# Side-chain swaps in a minibinder against the major tail protein

The target is the major tail protein: MAKTGLSGIKYAELVDEKASAIVDMPGAIEAKLDVSSEITPLWADDGIYAVKSTGVSETKLELNVADLTTEMKRTLLGVKVVDGIEEYHKDMEPPYVCITWRQKHHEKGYVYYALLKGKFGIPSVEGKTKEDKVDYQTDTIEGQFLPRKSDGLVFLIGYDQNDGFTLEKFYERAYGMLPDGTITEEVSADLGK

The starting binder is: SAEEELLAHAREHARRFVESMGFALSSPNVDVEIEFEFKGENVVIKHTIVMRPSPEQLRFDLQ

Predicted complex (target, then binder):
């Protein structure tokens, strides 16, 4: 029996809708994707003749992670880090980011997802006493994604068993570059994925 | 009945959207909820997809 599972999370800060460095995120506890669309009826004398979709109107991603690391805060939230110290300026602005992940397909292979351009907000902290549920703390961040100016796309979906699919093409379309496999010693590190 | 007819179209649109995203509707690691809300003449369709690591990874992390 095939199982679906959140894995392979990567993200990058964007400049002009392109990444310059793609970072791996440690596994998340949960991802919640909210996608809204809107339909408008086209009326006729005896009822609805047709419907018109306005496309994707809202895309939000909520990530629950075990530990929101300093490196994630720097890249996703625009936190400045000097000598390991996180600086939170009153005028800080989260950068635009792209985030990708994969989910094991119930039959074979993986489905890859990309949210192409959005911003995450300031994290919230959730904690519980030992006596109630579990004695743990997790961080939750929420991002809202919008259409890219360059091509109007909001997100991508790529099933790796579809004809013509390559993970290289998927990451180029999402980030404008490949993950760390394009470093100067590119031969070994990512080719074994 | 006009509202019922519009909702029927909205349900079909939502079904196609979920299928296009490749989610297995009965997958234990993925939950899909669909909500409909009238907004004037329109219907807003909100798809909520919750995705989790495998049960074994989740169980380990919660101990």
């Amino acid at each position: 029996m095939a199982k679906t599972g959140l894995s392979g999370i990567k993200y990058a800060e964007l400049v002009d809708e392109k990444a310059s460095a793609i970072v791996d995120m440690p596994g998340a506890i949960e991802a919640k994707l909210d996608v809204s669309s809107e339909i408008t009826p086209l009326w006729a004398d005896d009822g609805i003749y047709a419907v018109k979709s306005t496309g994707v109107s809202e895309t939000k991603l909520e990530l629950n992670v075990a530990d929101l690391t300093t490196e994630m805060k720097r890249t996703l939230l625009g936190v400045k880090v000097v000598d390991g110290i996180e600086e939170y300026h009153k005028d800080m602005e989260p950068p635009y980011v792209c985030i990708t992940w994969r989910q094991k397909h119930h039959e074979k292979g993986y489905v890859y997802y990309a949210l192409l351009k959005g911003k995450f907000g300031i994290p919230s902290v959730e904690g519980k006493t030992k006596e109630d549920k579990v004695d743990y703390q997790t961080d939750t961040i929420e991002g809202q994604f919008l259409p890219r100016k360059s091509d109007g796309l909001v997100f991508l979906i790529g099933y790796d068993q579809n004809d013509g699919f390559t993970l290289e093409k998927f990451y180029e379309r999402a980030y404008g570059m490949l993950p760390d496999g394009t470093i100067t010693e590119e031969v070994s590190a990512d080719l074994g994925k | 009945s006009a509202e019922e007819e519009l909702l029927a179209h909205a349900r079909e649109h939502a079904r196609r959207f979920v299928e296009s995203m490749g989610f297995a509707l009965s997958s234990p690691n993925v939950d899909v909820e669909i909500e409909f809300e009238f907004k004037g003449e329109n219907v807003v369709i909100k798809h909520t997809i919750v995705m989790r690591p495998s049960p074994e990874q989740l169980r380990f992390d919660l101990q």

All structures and binding effects described here are computed predictions; none comes from a measurement.

## H9->L + P53->A

Binder H9, in the first helix, rests against target V51, and binder P53, in the loop after the second strand, rests against target I29. With both swapped, predicted target engagement is comparable to that of the starting design.

L9 and A53 keep the same partners, and A53 adds a backbone hydrogen bond with target I29. Unlike proline, alanine has a backbone NH to donate, but the extra bond brings no clear benefit. The start remains the parent, the best design so far, on which the next swaps are made.

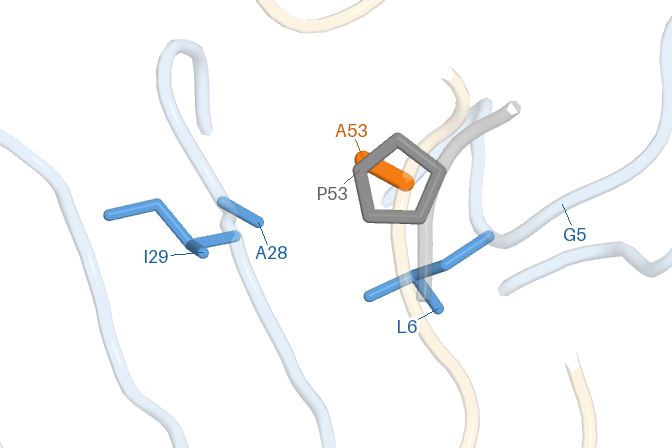
P53->A beside target G5, L6, A28 and I29, with the old side chain gray, the new one orange and target residues blue. Here and below, any dashes link polar atoms that lie close in one sampled model; some don't hold up in repeat predictions, and the text doesn't count them.

## V43->D + L62->V

Binder V43, in the second strand, pairs its backbone with target I39, while L62, in the second helix, has no lasting target contact. Edited this way, the binder is predicted to bind far less strongly.

No reliable pose emerges, so there are no new contacts to read. Aspartate suits a β-strand much less than valine does and may disturb the pairing, though L62->V could contribute. The parent is kept.

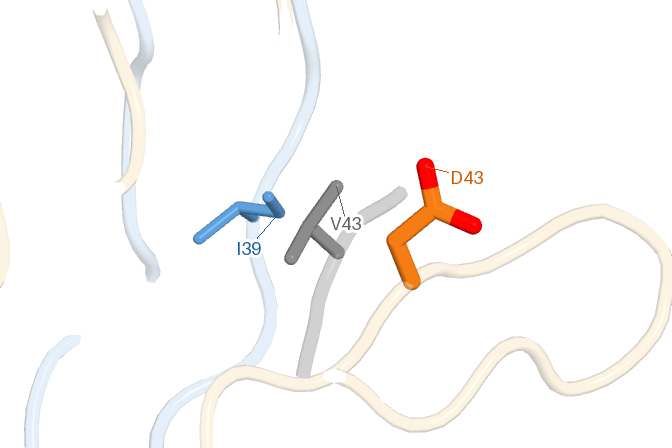
V43->D beside target I39.

## F23->I + I45->N

Binder F23 sits in a loop against target Y113. Binder I45, in the second strand, pairs with the backbone of target S37 and leans on I39. The predicted consequence for complex formation is a gain.

I23 only grazes target H106 and Y113, and N45 keeps the backbone bond but gives up I39. Elsewhere, binder M51 now reaches target Y113, and binder Q57 hydrogen-bonds to the backbone of target L6. The smaller residue at 23 may let its surroundings settle differently, but neither swap is tested alone. This design becomes the parent.

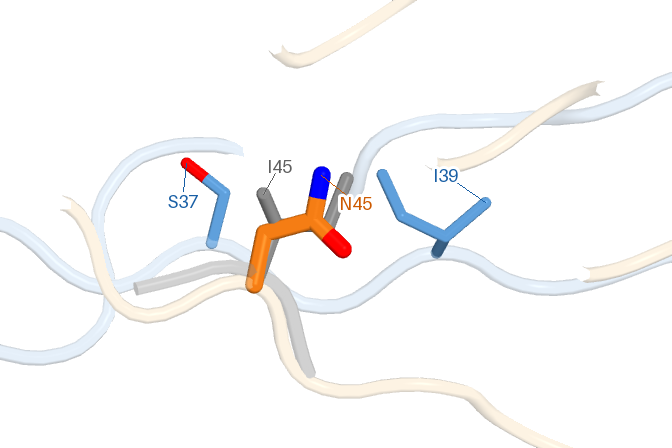
I45->N beside target S37 and I39.

## N42->H + N45->L

In the binder's second strand, N42 lies against target E38 and T40 and hydrogen-bonds to E38, while N45 pairs with target S37. After these swaps, the complex is expected to form far less readily.

H42 keeps its neighbors but loses the hydrogen bond, and L45 regains contact with target I39. Farther along, binder H47 and R52 lose their bonds to the backbones of target V35 and L6, and binder P53 leaves target I29. The strand may sit less well overall, despite the added hydrophobic contact. Neither swap is kept.

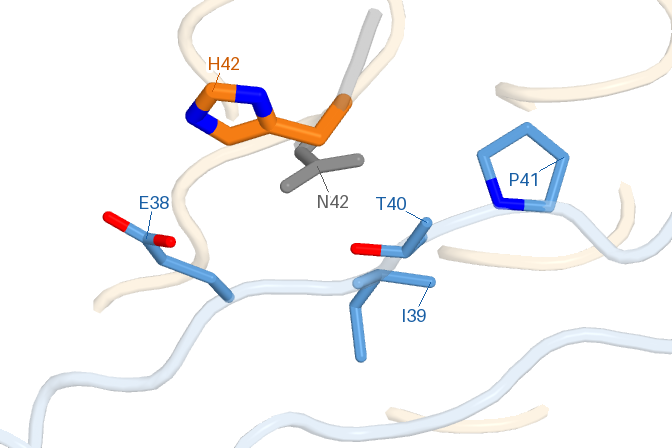
N42->H beside target E38, I39, T40 and P41.

## F17->I + E56->H

Binder F17 extends from the first helix onto target V35 and F155, and E56, in the second helix, just brushes target M1. Predicted binding under these swaps is severely impaired.

Neither new residue holds a steady target contact, and binder Q57 loses its bond to target L6. Isoleucine is hydrophobic, but probably too short to fill the space that the phenyl ring occupies. The parent stands.

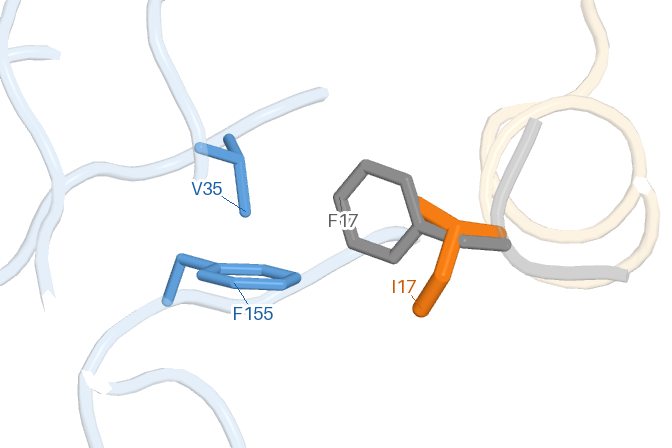
F17->I beside target V35 and F155.

## A24->I + V43->L

Binder loop residue A24 touches target H106, and binder V43 pairs with target I39. Modelled target engagement is greatly reduced relative to the parent.

Both contacts survive, but binder H13 leaves target I39, V44 leaves target E38, and Q57 loses its bond to target L6. Added bulk may shift the binder, though the local contacts do not explain so large a drop. The parent is unchanged.

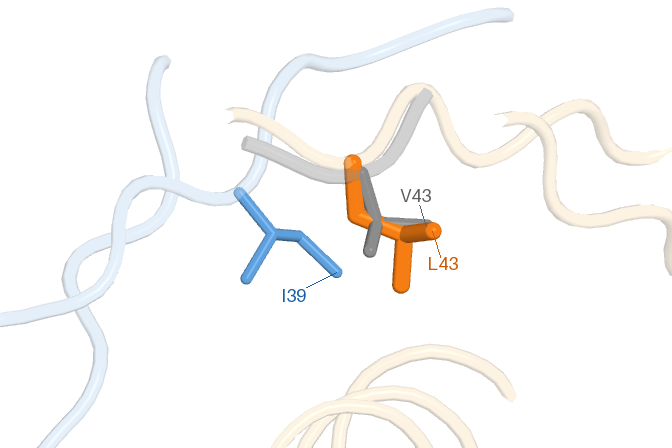
V43->L beside target I39.

## R52->I + F60->H

Binder R52, just past the second strand, forms a salt bridge with target E30 and a backbone hydrogen bond with target L6. Binder F60, in the second helix, has no steady partner on the target. This design is predicted to bind less strongly.

I52 touches target A2, T4 and E30 and makes backbone bonds with target K3, G5 and L6, while H60 stays clear. However, the salt bridge is gone, as are the contacts of binder A24, V30 and Q57 with target H106, Q103 and L6. The new bonds apparently fail to repay these losses, and the parent stays.

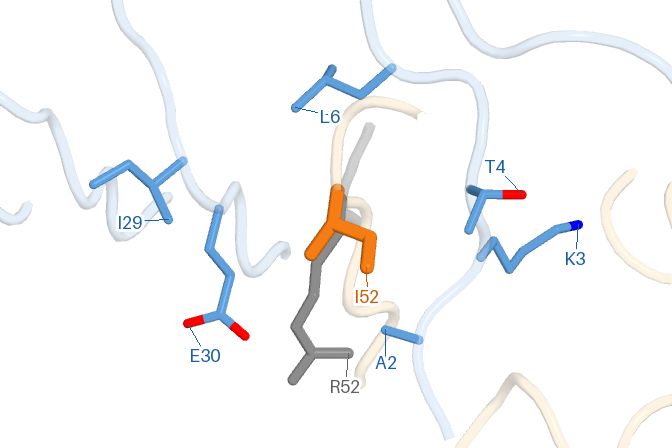
R52->I beside target A2, K3, T4, L6, I29 and E30.

## A24->D + N45->Y

Binder A24 lies against target H106, and binder N45 offers only its backbone bond to target S37. The computed result is a gain in complex formation.

D24 stays on H106, where a carboxylate may suit the polar imidazole. Y45 keeps the backbone bond and lies across target S37, E38 and I39, so its broad ring plausibly covers the strand well. Binder L6 and A10 replace H13 against target I39, and binder K46 reaches target D34, although binder V30 leaves target Q103 and H47 loses a bond to target V35. Both swaps pass into the new parent, and their effects cannot be separated.

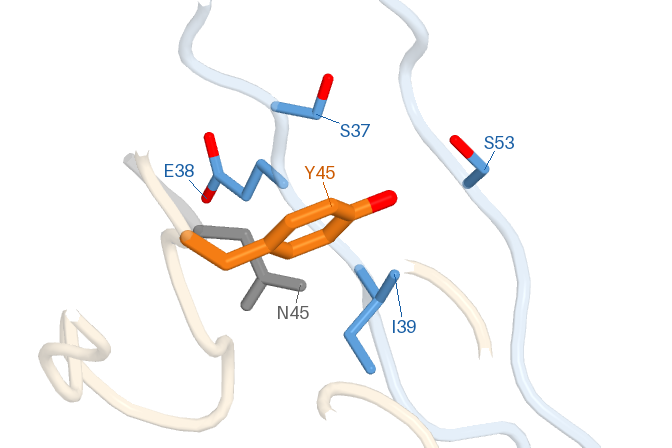
N45->Y beside target S37, E38, I39 and S53.

## V44->S + R52->K

Binder V44, in the second strand, rests on target E38, and R52 holds target E30 and the backbone of target L6. With these swaps, the complex is predicted to form less readily.

S44 only skims target S37 and E38. K52 still touches E30 but makes no salt bridge, and it bonds to target Q103 in place of L6. Contacts along the first helix also shift, with binder F17 leaving target F155. Positive charge alone seems insufficient at 52, where arginine's reach and flat guanidinium group may matter. The parent is retained.

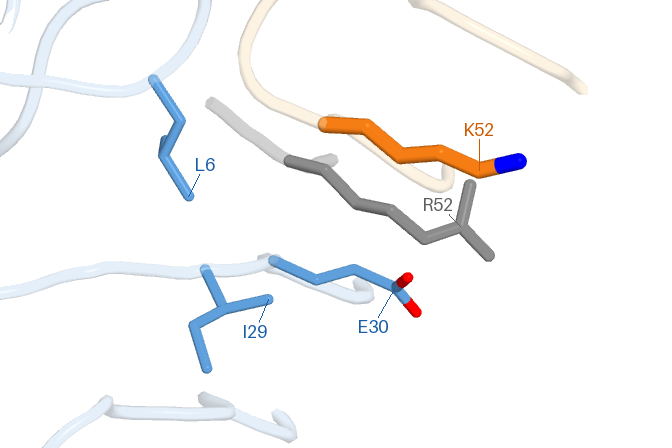
R52->K beside target L6, I29 and E30.

## I49->V + R52->H

Binder I49, in the second strand, pairs its backbone with target L33, and R52 links to target E30 and L6. Binding is predicted to be heavily impaired.

V49 keeps the pairing, but H52 loses both of arginine's partners and bonds to target Q103. Binder F17 again leaves target F155, and binder L6 and A10 leave target I39. Every replacement for R52 loses the salt bridge, making that a likely cause, though the smaller residue at 49 may add to the cost. Both swaps are dropped.

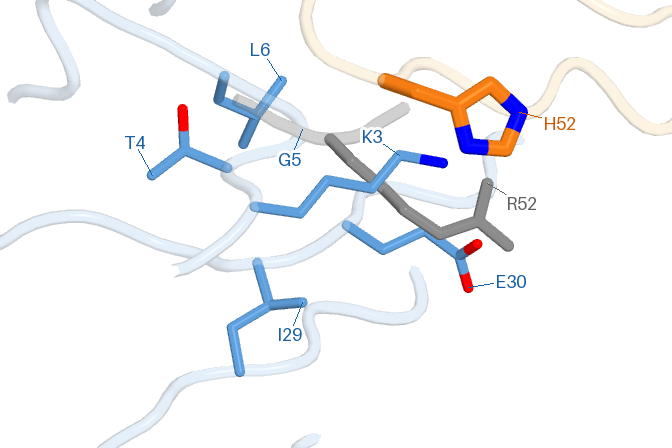
R52->H beside target K3, T4, G5, L6, I29 and E30.

## I23->L + I49->F + F60->E

Binder I23 grazes target H106 and Y113, I49 meets target L33 through its backbone alone, and F60 has no stable target contact. Predicted target engagement is improved relative to the parent.

L23 settles against target Q103, F49 adds packing on target L33 to its backbone bond, and E60 lightly touches target M1. Binder V50 loses target K32. A closer fit at 23 and 49 is a reasonable explanation, and glutamate may suit a position with little target contact, but no single swap can take the credit. This design is the new parent.

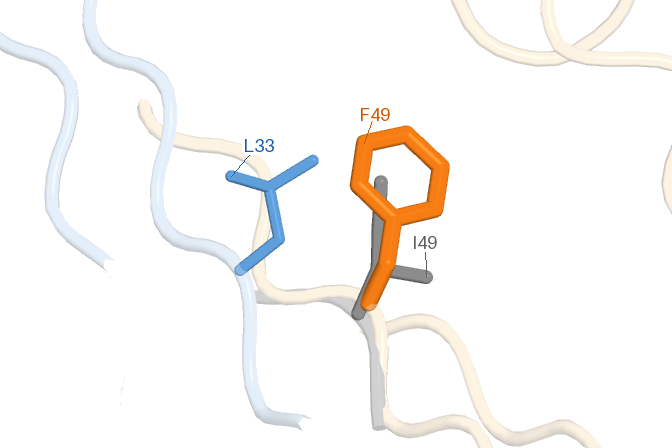
I49->F beside target L33.

## F17->M + G22->L

Binder F17 sits on target V35 and F155, and G22, in the loop after the first helix, makes a backbone hydrogen bond with target H106. The edited binder is expected to bind far less strongly.

Its placement on the target is too uncertain to assign contacts. Methionine lacks phenylalanine's rigid, flat face, and leucine cannot easily adopt some backbone angles open to glycine, so either swap could be responsible. The parent stays.

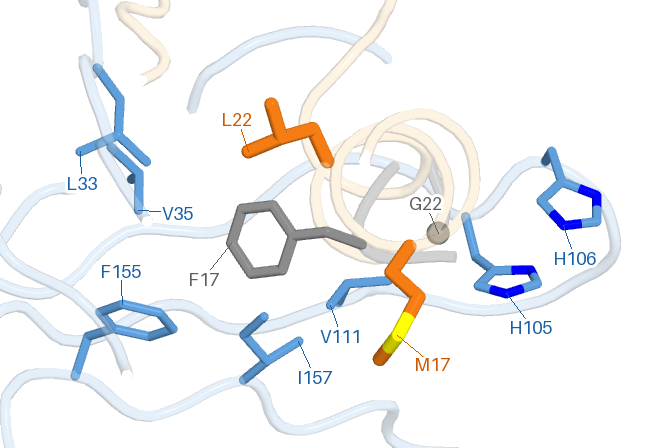
F17->M + G22->L, laid onto the parent's pose, near target L33, V35, H105, H106, V111, F155 and I157.

## L58->F + D61->N

In the binder's second helix, L58 is in faint contact with target A28 and I29, and D61 has no regular target partner. The prediction shows little difference in complex formation.

F58 lies against target G27, A28, I29 and A66, N61 brushes the nearby surface, and binder E60 gains a salt bridge with target K3. Meanwhile, binder Q57 loses its bonds to the backbones of target T4 and L6. The gains and losses may cancel, and the parent is kept.

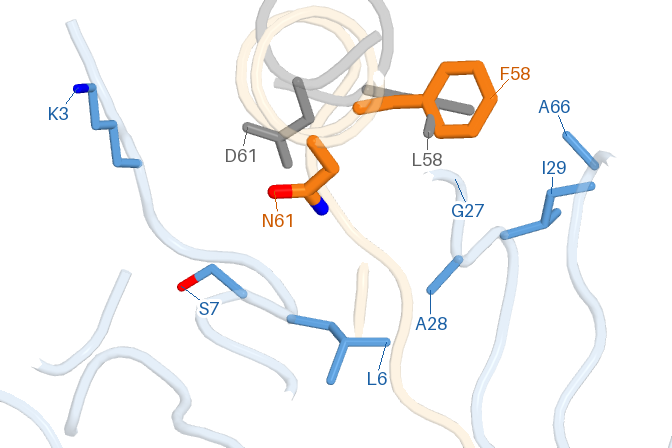
L58->F + D61->N near target K3, L6, S7, G27, A28, I29 and A66.

## D24->L + K46->L + F49->W

Binder D24 touches target H106, K46 forms a salt bridge from the second strand to target D34, and F49 pairs with and rests on target L33. After these swaps, the modelled complex forms far less readily.

L24 moves to target I157, and L46 touches target D34 and S36 without the charge pairing. W49 spreads onto target V35, while binder F17 loses both V35 and F155, and binder M21 loses its bond to target Y113. Tryptophan may crowd F17 out, although the lost salt bridge and altered loop could matter as much. None of the swaps is carried forward.

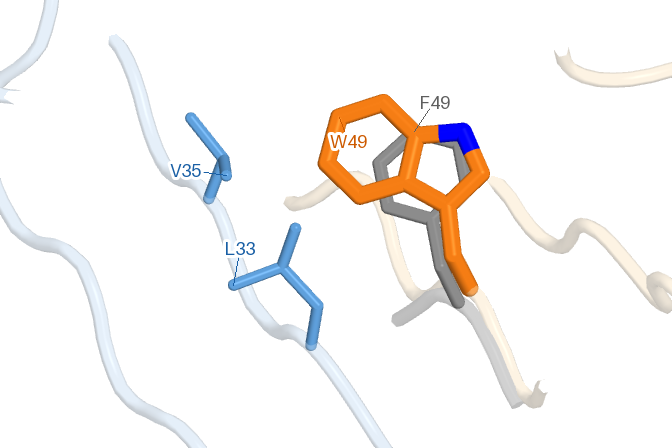
F49->W beside target L33 and V35.

## G22->A + M51->E

Binder G22 bonds to the backbone of target H106. Binder M51, at the end of the second strand, pairs with target A31 and nestles against W101 and Q103. Predicted binding is sharply impaired.

A22 loses the bond and only skims target H105 and V111. E51 keeps the strand pairing but trades its packing for a hydrogen bond to W101, and binder Q57 lets go of target K3, T4 and L6. Placing a charge where methionine fits is probably costly, and even a methyl group at 22 may strain the loop. The parent stands.

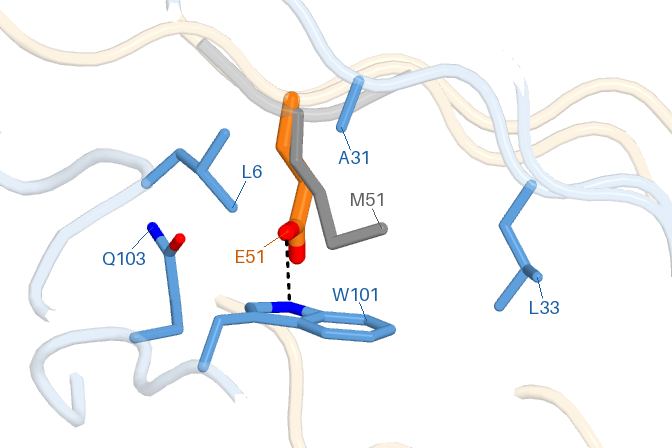
M51->E beside target L6, A31, L33, W101 and Q103.

## E41->D + T48->S

Binder loop residue E41 lightly touches target P41 and W43. Binder T48, in the second strand, leans on target K32 and hydrogen-bonds to D34. Predicted binding under these swaps is essentially preserved.

D41 remains peripheral, and S48 keeps the bond to D34 while binder V50 takes over the contact with K32. Retaining the charge at 41 and the hydroxyl at 48 probably makes these swaps tolerable. The parent is unchanged.

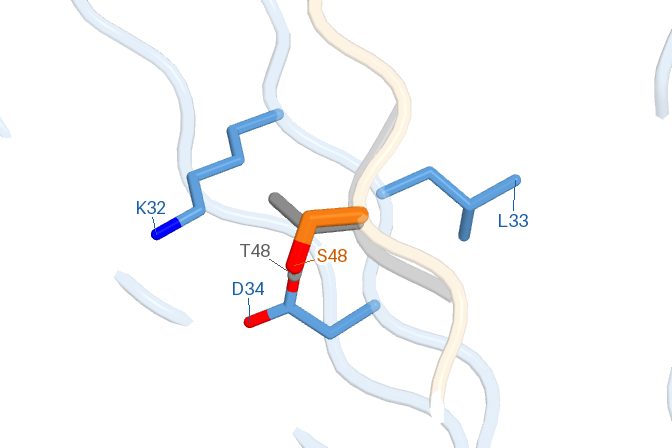
T48->S beside target K32, L33 and D34.

## The best design and what the target wants

The best design overall is the one produced by I23->L + I49->F + F60->E: SAEEELLAHAREHARRFVESMGLDLSSPNVDVEIEFEFKGENVVYKHTFVMRPSPEQLREDLQ

It differs from the start by F23->L + A24->D + I45->Y + I49->F + F60->E. It is predicted to bind far better than the start, and its interface is modelled with confidence.

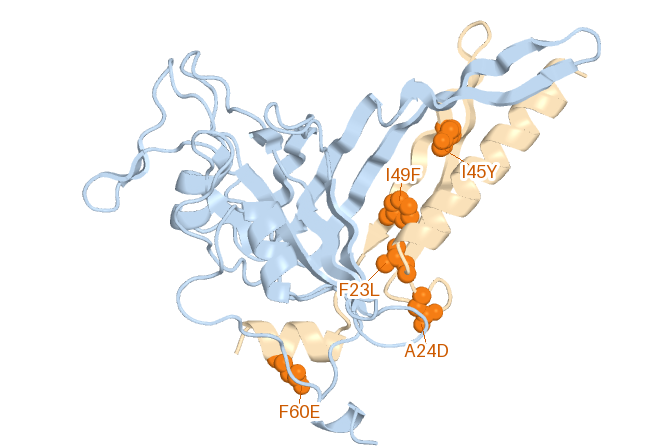
The whole complex, with the target pale blue, the binder pale orange and side chains that differ from the start as orange spheres.

The predictions favor a binder that lays a strand alongside the target's own, with binder positions 43, 45, 47, 49 and 51 pairing with target I39, S37, V35, L33 and A31. Along it, they favor valine at 43, tyrosine at 45, phenylalanine at 49 and methionine at 51 against target W101. Polar side chains meet the target's acidic residues: asparagine at 42 for E38, lysine at 46 and a hydroxyl at 48 for D34, and arginine at 52 for E30.

Beside the strand, the favored binder places phenylalanine at 17 on target V35 and F155. Its loop carries glycine at 22, leucine at 23 and aspartate at 24 near target Q103 and H106. Binder positions 9, 41, 53, 58 and 61 appear to tolerate the swaps tried.

Because the swaps come in groups, each preference is an inference. With that caution, the predictions argue against acidic residues at 43 or 51, large hydrophobic residues at 24, tryptophan at 49, and replacing binder F17, G22 or R52.